# Substitutions in a nanobody against bacterial cytidine deaminase

Target, bacterial cytidine deaminase: MIERFEPLLEAARAVTGEFPLSPDGLSAGGVGAAILTAGGNVYTGICIDVSCGIGFCAEHAAIAEMLKHRETQIVAVVAVCEEGVLPPCGRCREFMMQIDRRNADAEVMVAEDTVVKLGSLLPFYWNG

Starting nanobody, numbered sequentially rather than by an antibody scheme: QVKLQESGGGLVQPGGSLRLSCASSVPIVRLGLSGWYRQAPGKQRELVAGIFSNGFPSYADSVKGRFTISRDDAKNTVFLQMNSLTTEDTAVYYCNAYLYEEGELTDYWGQGTQVTVSS

Here is the predicted structure of the unmutated complex.
Amino acid sequence: MIERFEPLLEAARAVTGEFPLSPDGLSAGGVGAAILTAGGNVYTGICIDVSCGIGFCAEHAAIAEMLKHRETQIVAVVAVCEEGVLPPCGRCREFMMQIDRRNADAEVMVAEDTVVKLGSLLPFYWNG
Amino acid sequence: QVKLQESGGGLVQPGGSLRLSCASSVPIVRLGLSGWYRQAPGKQRELVAGIFSNGFPSYADSVKGRFTISRDDAKNTVFLQMNSLTTEDTAVYYCNAYLYEEGELTDYWGQGTQVTVSS
């Protein structure tokens, strides 16, 4: 366990918990995410698992709230499900890079004992 | 240099309460994350609670519902209210904070305060 990530990991776990949205087996909350900004603020989000290409990852929800508060620089990010830590999907990696070039230096927890820089997970983003 | 000073530790009976304080030499709004870790003899240091700059709290499972972290920005102080204490809570409690500067997180630690839960 990486000690400096423990509070952020608990923030993500606190919002994680799958629950149904409709009788058709759609759901939300199976993945929770937490983002620490350079301003020291934490934003959390949950995933939305619905049809027709509408759903999105927990990181997207956390990022949207961060942007609502006019923050763009991410220092650390983690996402979890019931089974443990999940690395960000490719869309989430791209999203974070497009928001602020400094996010190449953001620490991403990809496993309980493993943190890497976002730039190493996406060395060439769409415009670079 | 950030300096952190704990206070409020001591001896308490099981079921009792203590309130720990951590005074910071800089405004705690500049500290991206501040909180408490504890270390019992022969064990690894573990998270107790943290509080982020926007007031979002984070707790270890072992203390949820019993401990409350808070802060007073005007006093540059982080507090840990510890209720329903058991002998398993006996440890040295360390105040900790992280400051983001020049692309790096730098951590700072207090000297620790002893909490002993004993009948």

The structures and binding effects below, however plausible, are computed rather than measured.

## Mutant 1: S58F

When introduced into the starting nanobody, S58F is predicted to impair binding severely. In CDR2, S58 rests against target P7 and hydrogen-bonds to its backbone. With phenylalanine, no reliable complex emerges, perhaps because the ring is too large to sit beside the target helix. The starting design remains the current lead.

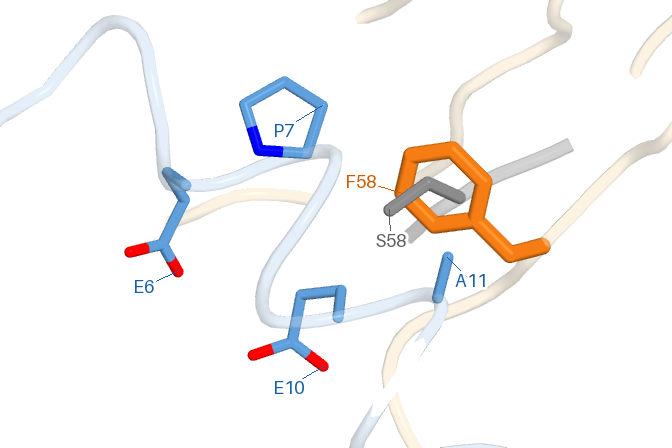
S58F beside target E6, P7, E10 and A11, with the old side chain gray, the new one orange and target residues blue. Only one of the repeated predictions is pictured each time, with dashes for its possible hydrogen bonds; the discussion ignores those that don't recur across predictions.

## Mutant 2: L33V, F52L, F56Y and Y59F

Predicted affinity for the L33V/F52L/F56Y/Y59F variant drops sharply. In the lead, CDR1's L33 touches target P7. In CDR2, F52 covers target P7, L8, L36 and V42, F56 meets target A11, V42 and T44, and Y59 grazes target E10. The mutant cannot be placed with confidence. Shrinking the side chains over a hydrophobic patch may contribute, but no substitution is isolated.

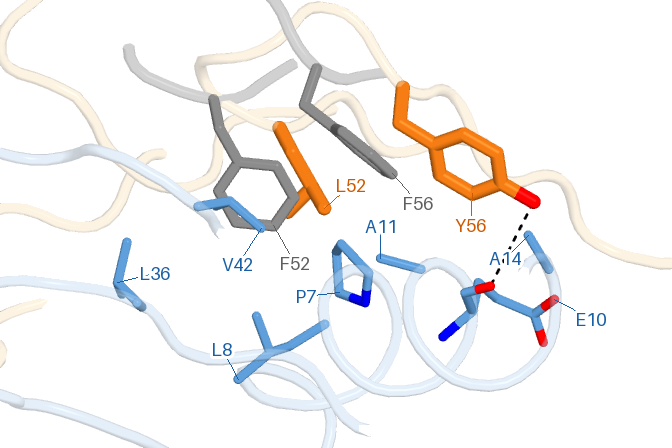
F52L and F56Y near target P7, L8, A11, L36 and V42.

## Mutant 3: Y98I and Y100L

When Y98I and Y100L are applied in CDR3, binding should stay about the same. I98 keeps the tyrosine's contact with target R4. Y100 lies against target A38 and V75 and hydrogen-bonds to Q73, whereas L100 only skims that area. Neither ring seems essential, and the lead is unchanged.

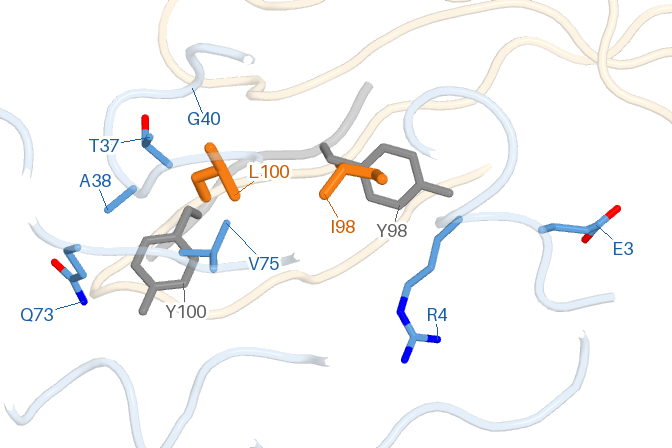
Y98I and Y100L near target R4, A38, Q73 and V75.

## Mutant 4: F56I

Consider F56I, which greatly helps predicted binding. Where F56 spans target A11, V42 and T44, I56 touches only V42. Nearby, binder S53 moves a hydrogen bond from the backbone of target G40 to that of G39. A compact hydrophobic residue may let CDR2 settle better, even with less contact of its own. F56I is carried forward.

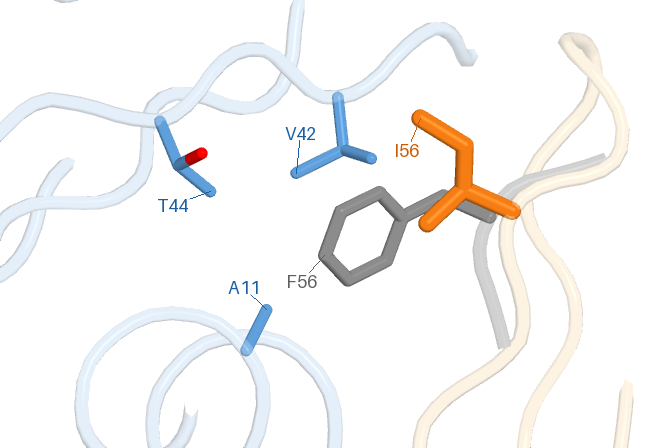
F56I beside target A11, V42 and T44.

## Mutant 5: S53E and Y59T

Grafting S53E and Y59T onto the current lead greatly loosens its modelled grip. E53 keeps the backbone pairing with target G40 but loses serine's bond to the G39 backbone, plausibly because a carboxylate cannot donate a hydrogen bond. T59, like Y59, only brushes target E10. Either substitution could contribute, and neither is kept.

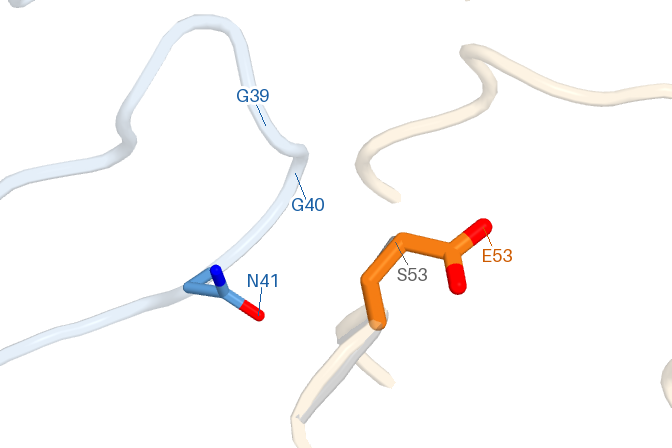
S53E beside target G39, G40 and N41.

## Mutant 6: Y59H and Y98F

Introduced together, Y59H and Y98F are predicted to impair binding badly. H59 still grazes target E10, and F98 still leans on target R4. The contacts do not explain this loss, and the lead stands.

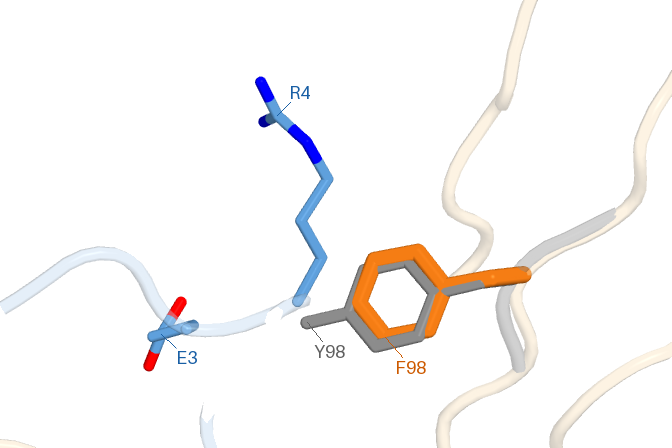
Y98F beside target E3 and R4.

## Mutant 7: F52R and Y59L

Computed affinity for the F52R/Y59L variant falls steeply, and no dependable structure results. Arginine puts a charge where F52 covers target P7, L8, L36 and V42. Burying an unpaired charge is costly, so this is a likely cause, although replacing the peripheral Y59 may also matter. Both are discarded.

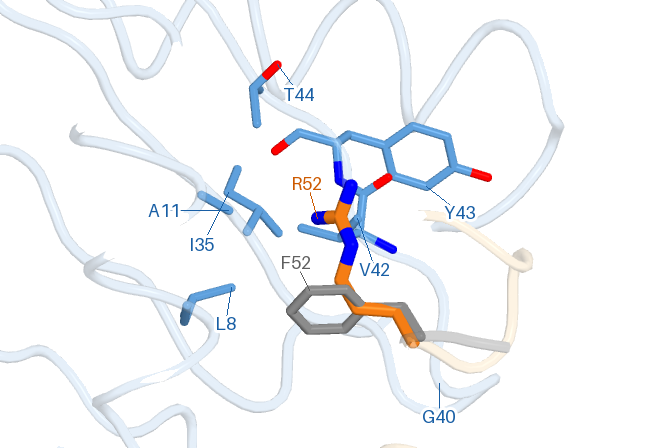
F52R laid onto the earlier design's pose, near target L8, A11, I35 and V42.

## Mutant 8: S53Y, Y59T, Y100T and L105H

With S53Y, Y59T, Y100T and L105H applied, binding should weaken greatly. A bulky ring replaces the serine at target G39 and G40, Y59 shrinks near target E10, and polar residues replace the CDR3 side chains on target V75. Without a trustworthy pose, the cause stays open. The lead holds.

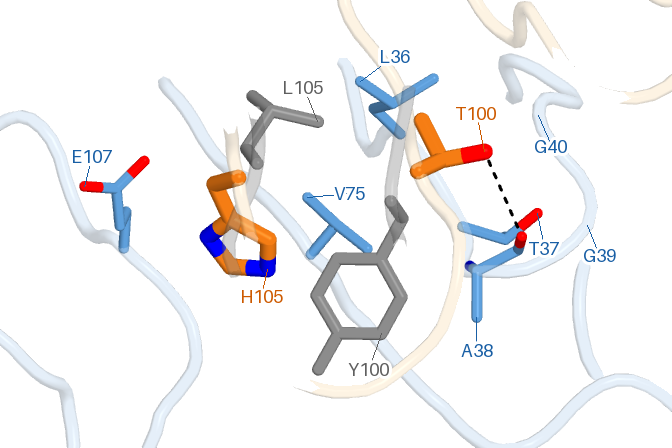
Y100T and L105H near target L36, A38, V75 and E107.

## Mutant 9: L33I and S53N

Now take L33I and S53N, which together help predicted binding. I33 retains leucine's contact with target P7 and adds L36, which binder L105 now reaches too. N53 preserves serine's hydrogen bonds to target G39 and G40. Fuller burial of L36 may explain the gain, though the substitutions are not tested separately. Both join F56I in the lead.

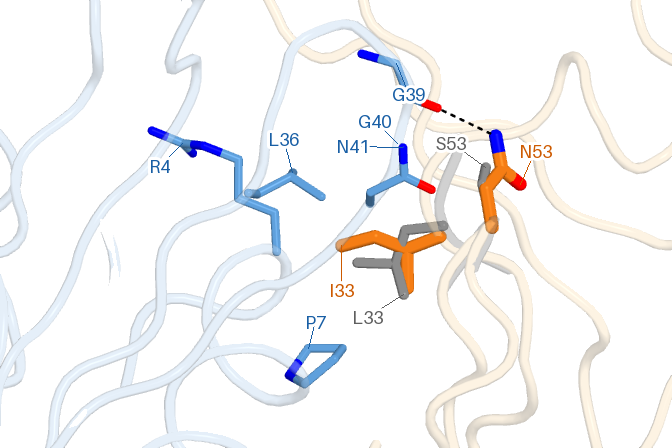
L33I and S53N near target P7, L36, G39 and G40.

## Mutant 10: I33L and N54S

Putting I33L and N54S into the lead is expected to loosen its grip drastically, and the complex becomes uncertain. I33L restores the leucine that reached target P7 but not L36. N54 lies against target N41 and hydrogen-bonds to it and to the V42 backbone. Earlier leads tolerate L33, so the shorter S54 is the likelier cause. Neither is retained.

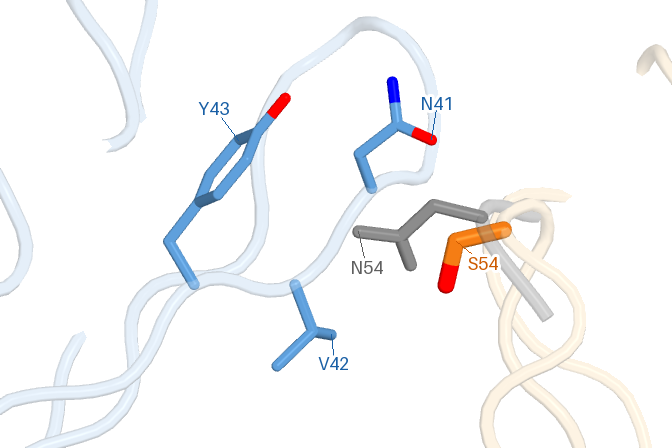
N54S beside target N41, V42 and Y43.

## Mutant 11: F52Y, N53R, I56Y and P57T

When introduced, F52Y, N53R, I56Y and P57T strongly impair predicted binding. Y52 adds hydrogen bonds to the backbone of target P7 and L8, R53 keeps the bonds to target G39 and G40, Y56 trades target V42 for A11 and T44, and position 57 still makes no lasting contact. However, binder S58 loses target P7, and framework L47 loses its bond to target E6. The larger residues may shift the binder along the helix. The lead is unchanged.

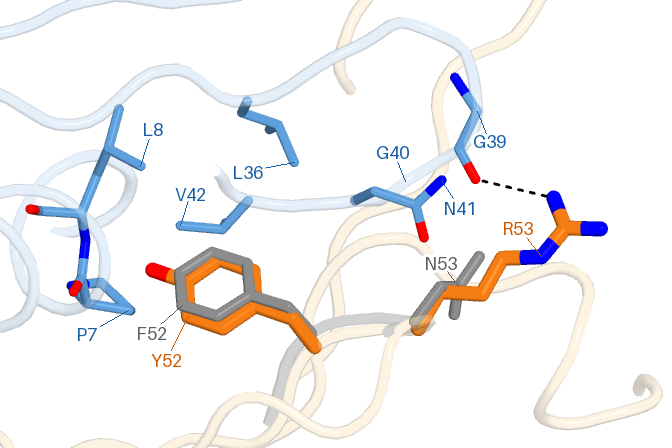
F52Y and N53R near target P7, L8, G39, G40 and V42.

## Mutant 12: S58P and L105R

Predicted affinity for the S58P/L105R variant goes down. P58 touches target P7 and E10 but lacks serine's hydrogen bond. L105 lies on target R4 and L36, whereas R105 leaves L36 and brings its positive charge close to R4. Binder I33 also loses its contacts. Repulsion and poorer packing are both plausible causes, and the pair is dropped.

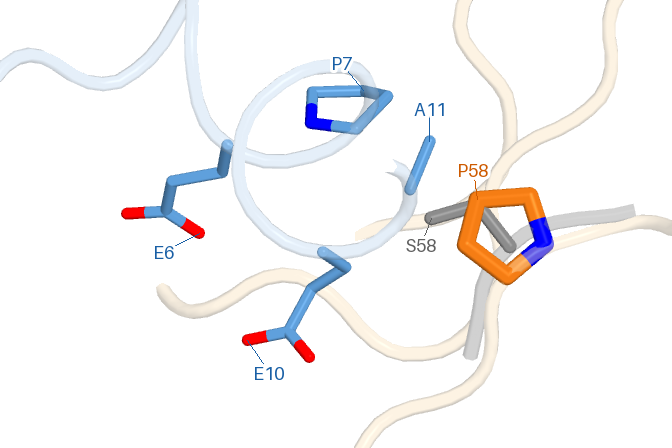
S58P beside target E6, P7, E10 and A11.

## Mutant 13: N54L and Y59K

Once N54L and Y59K are applied, binding should weaken sharply. L54 still touches target N41 but loses the hydrogen bonds to that strand, while binder F52 and I56 give up hydrophobic contacts. K59 remains marginal at target E10. This suggests that N54 anchors CDR2, although K59 may share the blame. The lead stays.

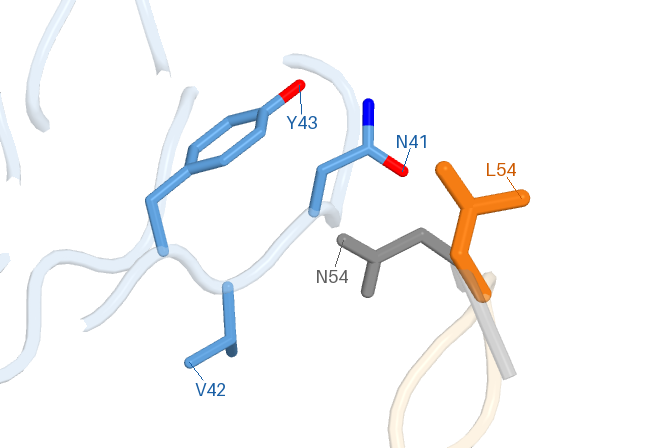
N54L beside target N41, V42 and Y43.

## Mutant 14: F52Y, N54L, Y98K and L105F

Turn to F52Y, N54L, Y98K and L105F, which badly hurt predicted binding. No credible complex is found, so only the old contacts offer clues. The set adds a hydroxyl at the hydrophobic patch, removes the amide facing target N41 and V42, and puts both a positive charge and a ring near target R4. None is kept.

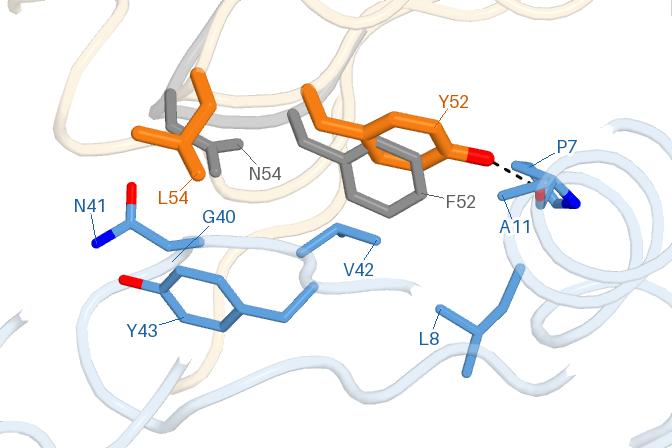
F52Y and N54L near target P7, L8, N41 and V42.

## Mutant 15: I33T, F52Y, S58A and Y59E

Grafting I33T, F52Y, S58A and Y59E onto the lead greatly loosens its computed grip. T33 loses target L36 and scarcely reaches P7, and binder L105 also leaves L36. A58 touches target P7 without serine's hydrogen bond, Y52 gains a bond to the target L8 backbone, and E59 still skims target E10. Uncovering L36 may be part of the cost. The lead holds.

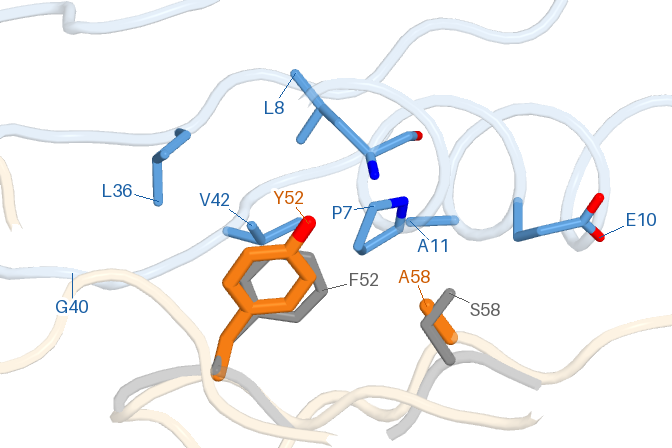
F52Y and S58A near target P7, L8, E10, L36 and V42.

## Mutant 16: N53M, S58K, Y59K and L105I

Introduced together, N53M, S58K, Y59K and L105I are expected to impair binding severely. Methionine removes a donor near target G39, lysines replace the residues at target P7 and E10, and isoleucine reshapes the side chain on target R4 and L36. K58 may crowd the helix, but there is no reliable pose to confirm it. The set is discarded.

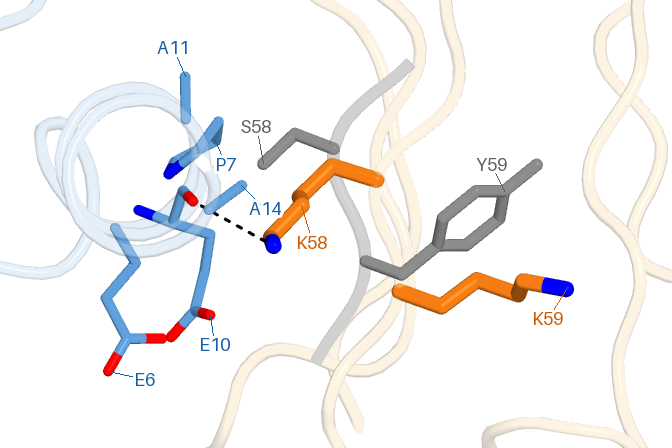
S58K and Y59K near target P7, E10, A11 and A14.

## Mutant 17: L31S, G32Q, P57A and S58V

Predicted affinity for the L31S/G32Q/P57A/S58V variant goes up. In CDR1, G32 only grazes target G40, whereas Q32 lies across L36, A38 and G40 and hydrogen-bonds to the A38 backbone. V58 exchanges serine's hydrogen bond for broader contact with target P7, E10 and A11. S31 just reaches target G40, and position 57 still has no steady partner. Q32 and V58 look the likeliest contributors, but neither is isolated. All four are carried forward.

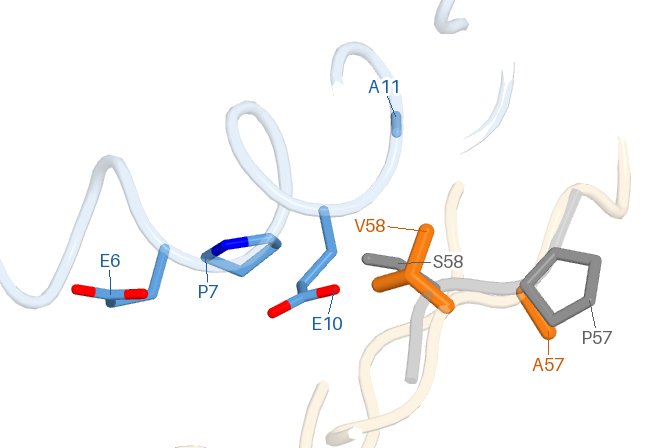
S58V and P57A near target E6, P7, E10 and A11.

## The resulting design

Mutant 17 is the best overall and is predicted to bind far better than the start. It carries L31S, G32Q, L33I, S53N, F56I, P57A and S58V.

Final sequence: QVKLQESGGGLVQPGGSLRLSCASSVPIVRSQISGWYRQAPGKQRELVAGIFNNGIAVYADSVKGRFTISRDDAKNTVFLQMNSLTTEDTAVYYCNAYLYEEGELTDYWGQGTQVTVSS

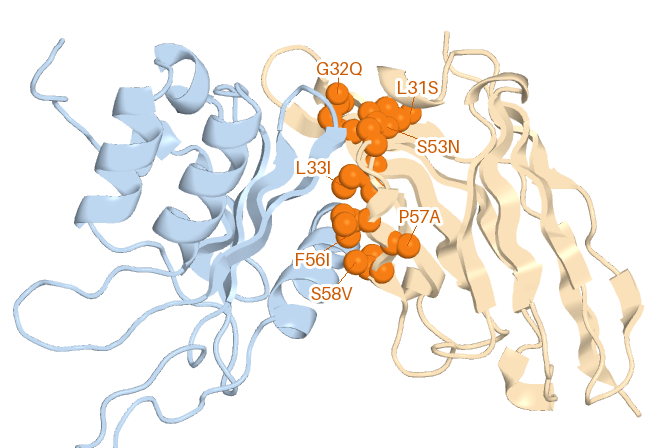
The final complex, with the target pale blue, the binder pale orange and side chains that differ from the start as orange spheres.

## What this target wants

The predictions favor hydrophobic cover for target P7, L8, L36 and V42, supplied by binder I33, F52, I56 and L105. Isoleucine over phenylalanine at 56 is the only gain traced to a single substitution.

Along target A38 to V42, they favor side chains that hydrogen-bond to backbone, as binder Q32, N53 and N54 do. Against the target helix, a compact residue such as valine or serine suits position 58. Framework Y37, R45 and W109 hold target E3, with R45 forming a salt bridge, though none is varied. Binder positions 98 and 100 accept isoleucine and leucine together.

The predictions disfavor a bulky ring at binder position 58. On the weaker evidence of combined substitutions, they also disfavor replacing F52 or N54, an acid at 53, and a positive charge facing target R4. Every mutant that replaces binder Y59 fares much worse, always alongside other changes, so keeping it is prudent even though its slight contact offers no explanation.